# Minibinder against an Hsp20/alpha crystallin family protein: design review

A phenylalanine on an exposed strand is the landmark of this site: a flat, greasy ring with isoleucines along the strands around it and lysines and an arginine close by. The target is an Hsp20/alpha crystallin family protein from Cytophagales. Everything below, structures and outcomes alike, is computed; nothing has been measured in an assay.

Target sequence: MNTLNGGTSEPLVRLQKFPTYHEVKIRVPGIDVENIKVEIDNNQLMIYYLIPIKSKVKSIKFPRILYNKEIPYYVDVHNIVANEEETSLVVHLPFNELSNGYHRDISLTGE

Starting minibinder sequence: SSLTEEELDKLIEEAEAIMKKYMEKMRKLGKDDDFDDDEKYKPIMKEYHRAINKIIKKIEDADN

This is the structural model for those sequences.
């Protein structure tokens, strides 16, 4: 009764912090990375995949949420990107100029 | 026996309510700036997936 029991089939979600960006790394056993969706709506970063539900009435795909977090104010939302690394989805959250120390003392004229 | 569309919609609404509950739990952890430990996320995720799987199984079993 080893890994084939499915007792270790839970998604792996890791947030890792770097000096100028954050990284969210996600691995879902049995799910290809191309089927993991990343959405940003109302400053929320949501990562999920769709589960097909077998029904004779109609075709249904239901979201299985993997990550749901408000995007920090210091992240440059327009430059968030997602890439595949081996079997993992890697979401890159780069910091904006505010967090990089240039935003106020020099750029008050950037109105 | 098969589900009617109304019965199916009711089960989907129940699954959506469960999803909303656990999305909020996940959100609250995310507002703590430094969740960098899978151990906090793991029990919430496991409970959520188990609850969703129960509803999905009800739908699939009822439709045969």
């Amino acid at each position: 009764m080893n890994t084939l029991n499915g007792g270790t089939s839970e998604p792996l979600v890791r947030l890792q912090k770097f000096p100028t960006y954050h990284e969210v790394k996600i691995r879902v056993p049995g799910i290809d990375v191309e089927n993991i969706k990343v959405e940003i709506d109302n400053n929320q970063l949501m990562i999920y995949y769709l589960i097909p539900i077998k029904s004779k009435v109609k075709s249904i795909k239901f979201p299985r949420i993997l990550y749901n977090k408000e995007i920090p104010y210091y992240v440059d939302v327009h430059n968030i990107v997602a890439n595949e690394e081996e079997t993992s989805l890697v979401v890159h959250l780069p910091f904006n100029e505010l967090s990089n120390g240039y935003h106020r003392d020099i750029s008050l004229t950037g109105e | 026996s098969s589900l009617t569309e109304e019965e199916l919609d009711k089960l989907i609404e129940e699954a959506e309510a469960i999803m909303k509950k656990y999305m909020e739990k996940m959100r609250k952890l995310g507002k703590d700036d430094d969740f960098d430990d899978d151990e906090k996320y793991k029990p919430i995720m496991k409970e959520y997936h188990r609850a969703i799987n129960k509803i999905i199984k009800k739908i699939e079993d009822a439709d045969n």

The landmark is target F62. In the starting model, binder helix 1 lays A15, E16 and M19 against it, while I12 covers target I60 and L8 reaches V57, K58 and I60. Binder E5 and D9 form salt bridges with target K58. Helix 2 adds I52 on F62, I56 and I59 on target I53, and Y48 beside R64 and I65. At its far end, binder D63 meets target S55 and K56. The loop between the helices places F35 on target L15.

Each mutant below is compared with the incumbent, the best design so far.

## 1. L3->H, K31->V, D36->R and E60->D

In the incumbent, binder L3 lies near target V57, K31 near E70 and D36 near L15, all loosely. E60, late in helix 2, packs on target K54 and its side chain hydrogen-bonds to that residue's backbone.

Together, these mutations are predicted to destabilize the complex, and the incumbent stays. V31 now packs on target E70, but H3, R36 and D60 have no steady partner, and L8 loses its packing on V57 and I60. One plausible contributor is R36, which brings positive charge to a lysine-bearing edge of the target, though the mutations cannot be separated here.

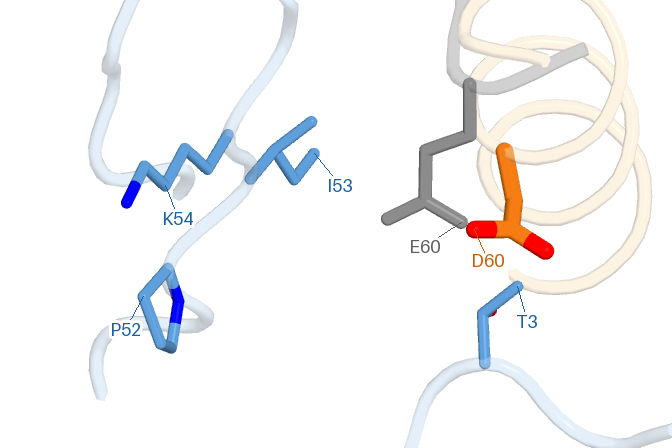
Close-up of E60->D, with the old side chain in gray, the new one in orange and target residues T3, P52, I53 and K54 in blue. The close-ups each come from a single predicted structure, whose polar contacts are dashed; a bond that most other predictions lack is treated as absent in the text.

## 2. D34->S

Binder D34 sits in the loop, close to target K17 but without a firm contact.

The mutant is predicted to leave stability essentially unchanged, so the incumbent stays. S34 lies loosely near target K69 instead, and binder M45 picks up packing on V13. Since the aspartate was not holding a salt bridge in this model, its removal probably costs little.

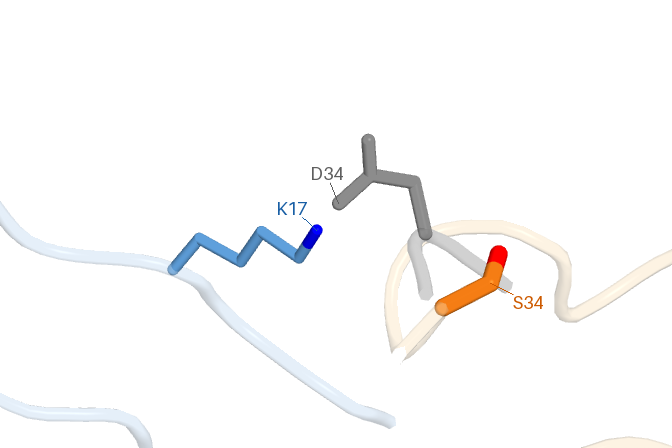
Close-up of D34->S beside target residue K17.

## 3. I12->F, M23->Y, D34->Y and Y41->N

Binder I12 packs on target I60. M23 packs on I65, and its backbone hydrogen-bonds to N68. D34 is near K17, and Y41, early in helix 2, is near L66, Y67 and N68.

This mutant is predicted to destabilize the complex severely, and the incumbent is kept. The model finds no reliable bound arrangement, so the new side chains have no contacts worth reading. Phenylalanine is larger than isoleucine and may crowd helix 1 at position 12, but that is only one candidate among the mutations.

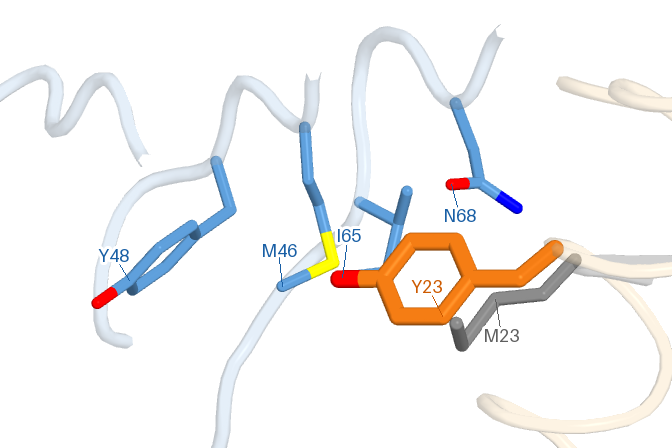
M23->Y laid onto the earlier design's pose, with target residues M46, Y48, I65 and N68.

## 4. T4->V, R27->K, F35->L and D38->V

Binder F35 packs on target L15. The others are peripheral: T4 near V57, R27 near Q44 and N68, and D38 near V13 and R14.

Again the complex is predicted to be strongly destabilized, leaving the incumbent in place. No trustworthy pose emerges, so the cause cannot be assigned. D38->V does remove a negative charge from the neighborhood of target R14, which may contribute.

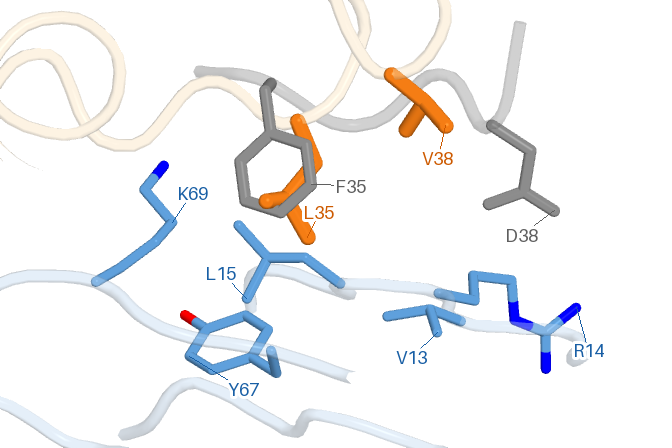
Close-up of F35->L and D38->V, with target residues V13, R14, L15, Y67 and K69.

## 5. T4->S

Binder T4, just before helix 1, lies at the margin near target V57.

The mutation is predicted neither to stabilize nor to destabilize the complex noticeably, and the incumbent remains. S4 keeps the same loose proximity to V57. Both residues are small and carry a hydroxyl, so a muted effect is unsurprising.

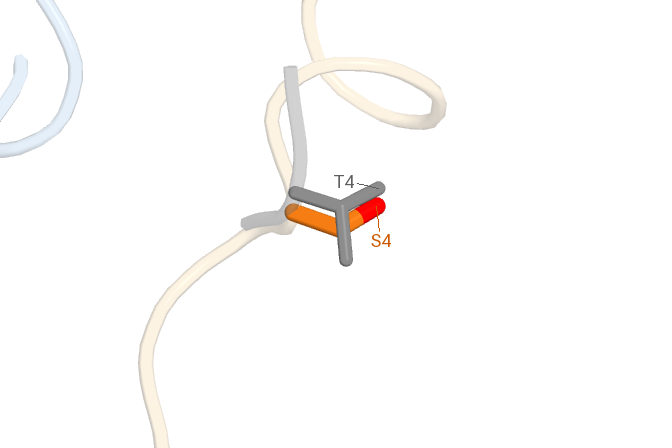
Close-up of T4->S, where no target residue is close enough to be drawn.

## 6. E60->D

Binder E60 packs on target K54, and its side chain hydrogen-bonds to the K54 backbone. Here the mutation stands alone.

It is predicted to stabilize the complex, and D60 is carried forward in the new incumbent. The shorter acid leaves K54 and hydrogen-bonds to target N5, while binder N53 gains a hydrogen bond to R64. Some greasy packing disappears: L8 on I60, I52 on F62 and I56 on I53. The new polar contacts may outweigh those losses, but the contact changes pull both ways and do not settle the matter.

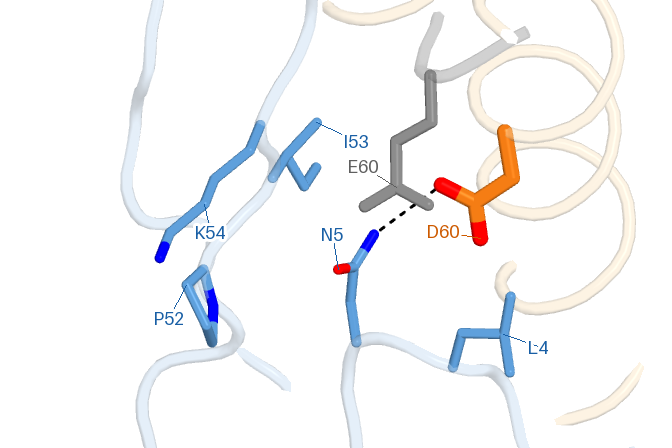
Close-up of E60->D, with target residues L4, N5, P52, I53 and K54.

## 7. F35->W

In this incumbent, binder F35 packs on target H22 and V24, and its backbone hydrogen-bonds to K69.

The larger aromatic is predicted to leave stability about where it was, so F35 stays in the incumbent. W35 nevertheless touches more of the target: it packs on L15, Q16, K17, H22 and V24, hydrogen-bonds to Y67, and keeps the backbone bond to K69. Why this broader contact brings no predicted gain is not evident from the model.

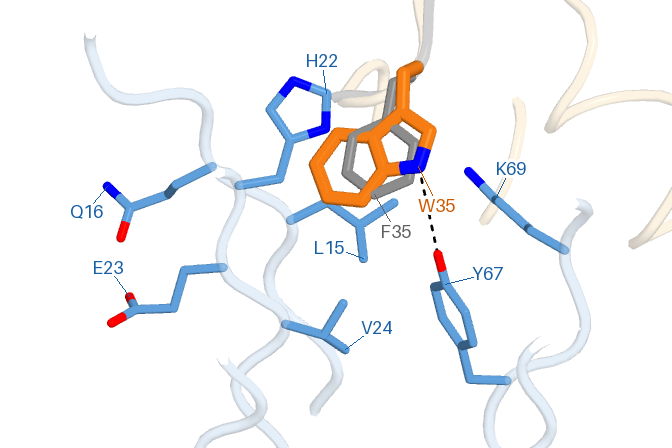
Close-up of F35->W, with target residues L15, Q16, H22, E23, V24, Y67 and K69.

## 8. I59->W

Binder I59, near the end of helix 2, packs on target I53.

This single mutation is predicted to destabilize the complex severely; the incumbent stands. W59 still packs on I53, and binder D36 gains a salt bridge with K17 while E5 loses its own with K58. Those changes do not explain so large a drop. Tryptophan's extra bulk may be poorly accommodated here.

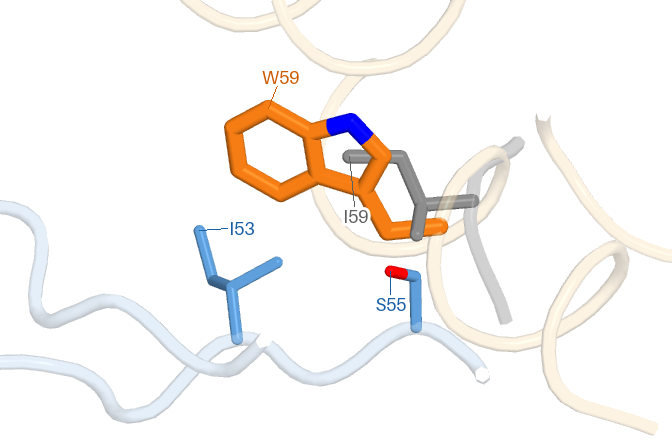
Close-up of I59->W, with target residues I53 and S55.

## 9. L29->V

Binder L29, in the loop after helix 1, has no steady contact with the target.

The mutant is predicted to be about as stable as the incumbent, which is retained. The backbone of V29 now hydrogen-bonds to target K69, but the side chain itself still meets nothing. With no side-chain packing before or after, the exchange of one greasy residue for another probably matters little.

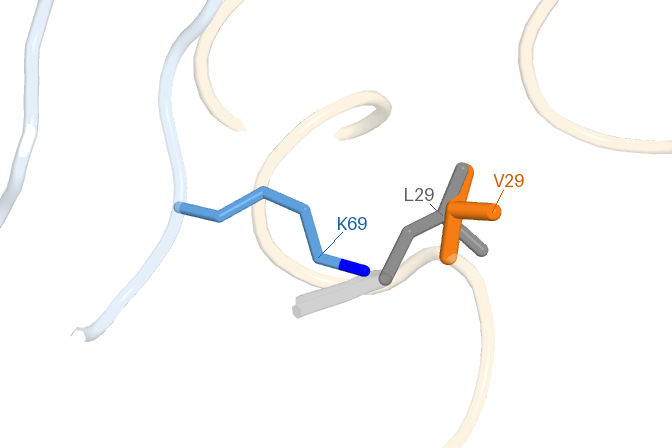
Close-up of L29->V beside target residue K69.

## 10. L8->W, D33->S, Y48->V and I56->L

Binder L8 packs on target V57 and K58, and I56 packs on I51. Y48 packs on I65, and its side chain hydrogen-bonds to that residue's backbone. D33 has no steady partner.

The combination is predicted to destabilize the complex by a wide margin, and none of it is carried forward. The bound pose is too uncertain to interpret. Valine at 48 cannot supply tyrosine's side-chain hydrogen bond, a likely but unproven part of the loss.

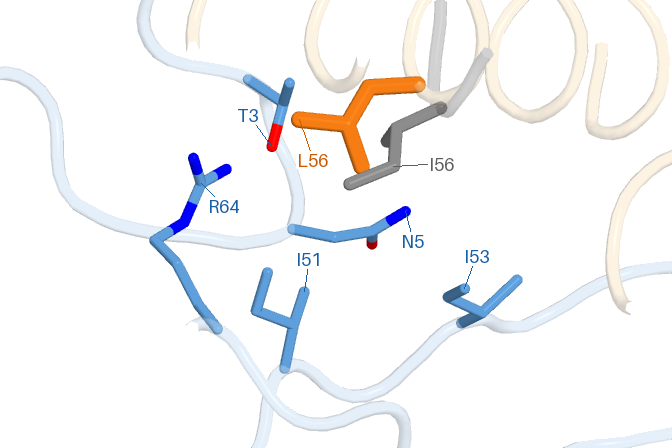
I56->L laid onto the earlier design's pose, with target residues T3, N5, I51, I53 and R64.

## 11. M23->H, K31->N, R50->N and D63->S

Binder M23 packs on target I65 and hydrogen-bonds to N68 through its backbone. D63 packs on S55, and its side chain hydrogen-bonds to the K56 backbone. K31 and R50 are only near E70 and M1.

A large destabilization is predicted, so the incumbent is unchanged. No dependable pose is available for the mutant. D63->S removes a negative charge from beside a lysine-rich stretch of the target, which may hurt, but its share cannot be isolated.

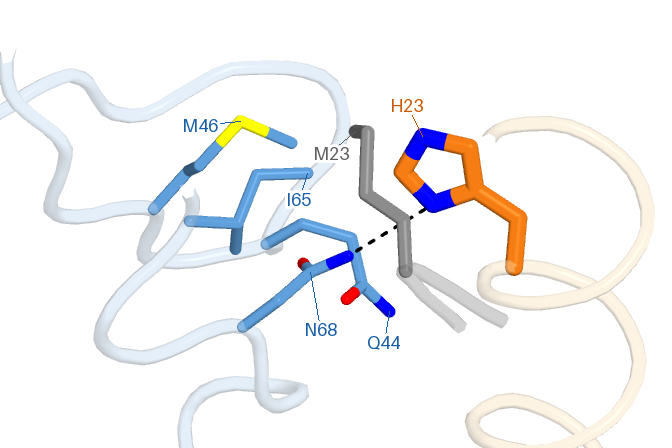
Close-up of M23->H, with target residues Q44, M46, I65 and N68.

## 12. E5->Q, I12->M, E24->F and I52->V

Binder E5 forms a salt bridge with target K58, and I12 packs on I60. I52 lies loosely near F62 and R64, while E24 touches nothing steadily.

The mutant is predicted to destabilize the complex strongly, and the incumbent holds. The binder shifts on the target: M12 packs on I60 and F62, V52 packs on F62, and M23 gives up I65 and N68. Q5 is merely near K58. Glutamine has no charge to pair with that lysine, a reasonable partial explanation.

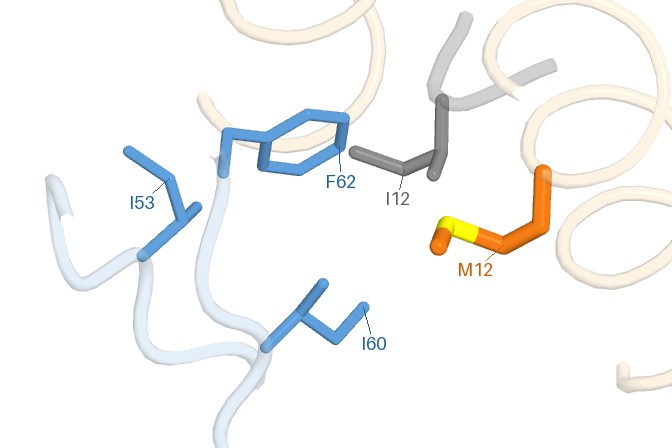
Close-up of I12->M, with target residues I53, I60 and F62.

## 13. L8->Y, F35->W, Y41->H and N53->D

Binder L8 packs on target V57 and K58; F35 packs on H22 and V24, with its backbone bonded to K69. Y41 packs on L15 and K69, and N53 hydrogen-bonds to R64.

Together these mutations are predicted to stabilize the complex greatly. All are carried forward, alongside D60, in the new incumbent. The pose shifts. Y8 packs on S55 and K58, and its side chain hydrogen-bonds to the backbones of I53 and I60. W35 spreads over L15, Q16, K17, H22, V24 and P72, bonding to Y67 and, through its backbone, to K69. H41 keeps K69, and D53 forms a salt bridge with R64. Opposite charge at 53 probably helps, but the gain belongs to the group; F35->W alone made no clear difference earlier.

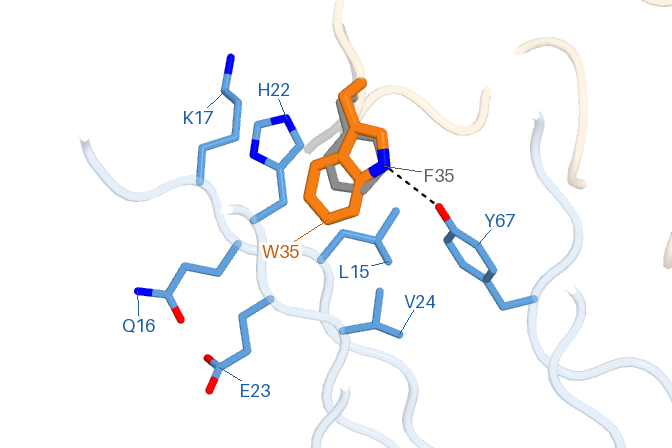
Close-up of F35->W, with target residues L15, Q16, K17, H22, E23, V24 and Y67.

## 14. Y8->F, M19->K, Y48->S and I52->T

Binder Y8 packs on target S55 and K58 and hydrogen-bonds to the backbones of I53 and I60. M19 packs on F62 and P63, and I52 on F62. Y48 packs on F62 and I65 and hydrogen-bonds to the P63 backbone.

The mutant is predicted to destabilize the complex, so the incumbent keeps its place. F8 packs on I53, S55, K58 and I60 but loses the hydrogen bonds. K19 and T52 still reach F62, whereas S48 has no steady contact. Serine is too small to replace tyrosine's ring, which probably contributes.

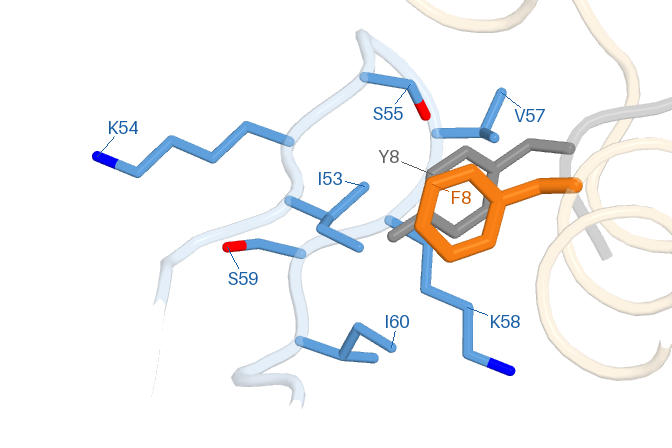
Close-up of Y8->F, with target residues I53, K54, S55, V57, K58, S59 and I60.

## 15. L3->Y, T4->F, A15->L and Y22->I

Binder A15 packs on target F62, and Y22 packs on I65 and hydrogen-bonds to N68. L3 and T4 lie loosely near V57, with L3 also near S55.

These mutations are predicted to destabilize the complex severely, and the incumbent remains. L15 keeps F62 and F4 stays near V57, but Y3 and I22 find no steady partner. W35 also loses its hydrogen bond to Y67. Isoleucine cannot make the side-chain hydrogen bond that Y22 makes, one probable cost among several changes.

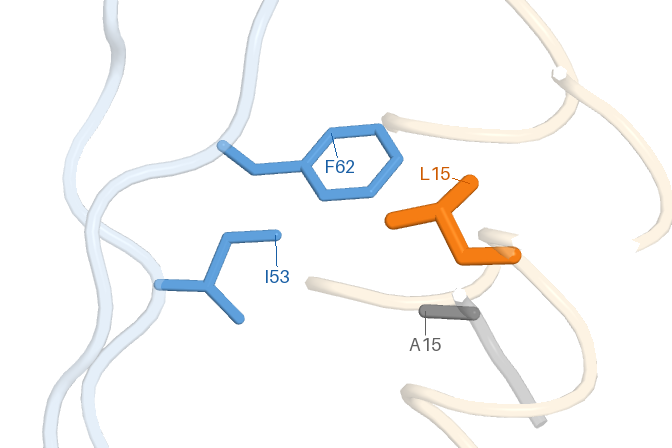
Close-up of A15->L, with target residues I53 and F62.

## 16. Y8->H, M23->Y, R27->Q and K31->M

Binder Y8 packs on target S55 and K58 and bonds to the I53 and I60 backbones. M23 packs on M46; R27 and K31 are loosely near N42 and E70.

The set is predicted to destabilize the complex, and the incumbent is kept. Y23 still packs on M46, Q27 packs on Q44, and M31 gains E70, P72 and Y73. H8 retains S55 and K58, but hydrogen-bonds to S55 instead of the I53 and I60 backbones. Histidine's smaller side chain may not replace tyrosine's reach.

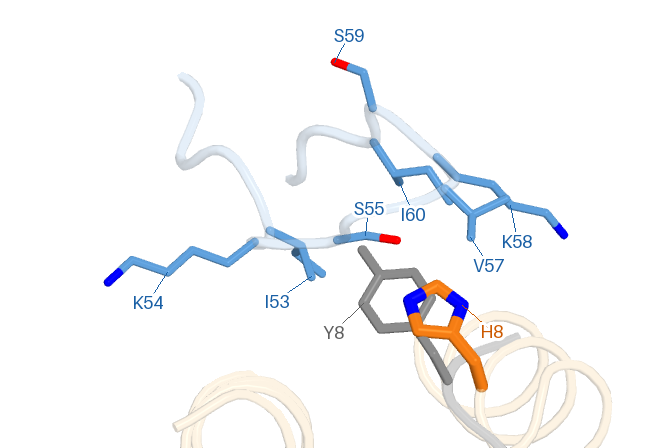
Close-up of Y8->H, with target residues I53, K54, S55, V57, K58, S59 and I60.

## 17. E16->W, D32->A, D36->P and Y48->F

Binder E16 packs on target F62. D32 forms a salt bridge with K69, and D36 pairs with K17 while packing on it and L15. Y48 packs on F62 and I65 and hydrogen-bonds to the P63 backbone.

Severe destabilization is predicted, and the incumbent stays. W16 moves to P63, A32 is only near K69, P36 has no steady contact, and F48 keeps I65 alone. Y8 also loses its backbone partners. Alanine and proline cannot replace the aspartates' charges beside lysines, a likely contributor.

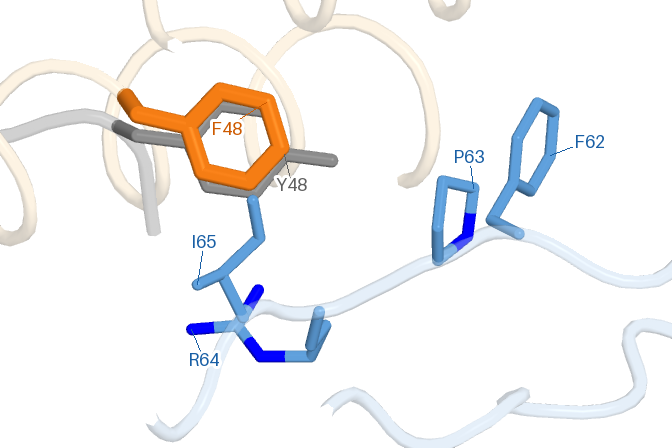
Close-up of Y48->F, with target residues F62, P63, R64 and I65.

## Final design

The best design is the mutant carrying L8->Y, F35->W, Y41->H, N53->D and E60->D. Relative to the starting design, these mutations are predicted to stabilize the complex greatly, with a confidently modelled interface.

Final minibinder sequence: SSLTEEEYDKLIEEAEAIMKKYMEKMRKLGKDDDWDDDEKHKPIMKEYHRAIDKIIKKIDDADN

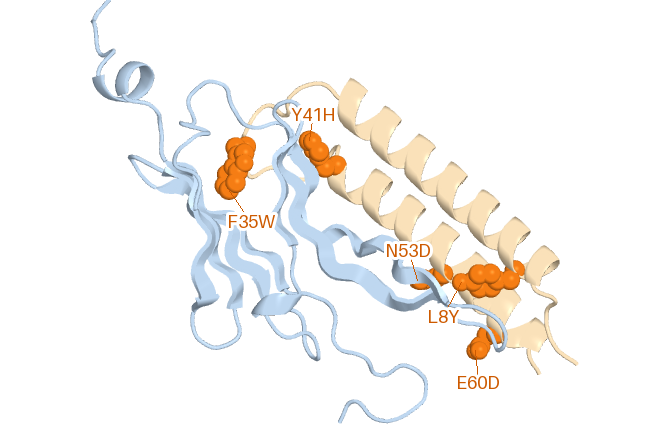
The whole final complex, with the target in pale blue, the binder in pale orange and the side chains that differ from the start as orange spheres.

## What this target wants from a binder

The predictions favor a greasy core around target F62, I53, I60 and I65, built from binder I12, A15, M19, I52 and I56. I59 belongs at its edge, and tryptophan there is the clearest single mutation to avoid.

Around that core, the predictions favor tyrosines that combine a ring with a hydrogen bond. Y8 reaches the I53 and I60 backbones, Y22 reaches N68, and Y48 reaches the P63 backbone. Replacements at 8 and 48 that lose those bonds appear only in destabilized combinations, so the warning is sound but not isolated.

The target's basic residues call for acids: E5 and D9 at K58, D32 and D38 at K69, D34 and D36 at K17, and D53 at R64. Neutral or positive replacements at 5, 32, 36 and 38 accompany predicted losses, always with other changes. D34->S was neutral in the starting design, before that salt bridge formed. At 60, aspartate is favored over glutamate, the one gain seen in isolation.

At 35, a broad aromatic suits the patch formed by L15, H22 and V24, though tryptophan's benefit appears only in company. The margins at 4 and 29 tolerate conservative changes but offer little predicted gain.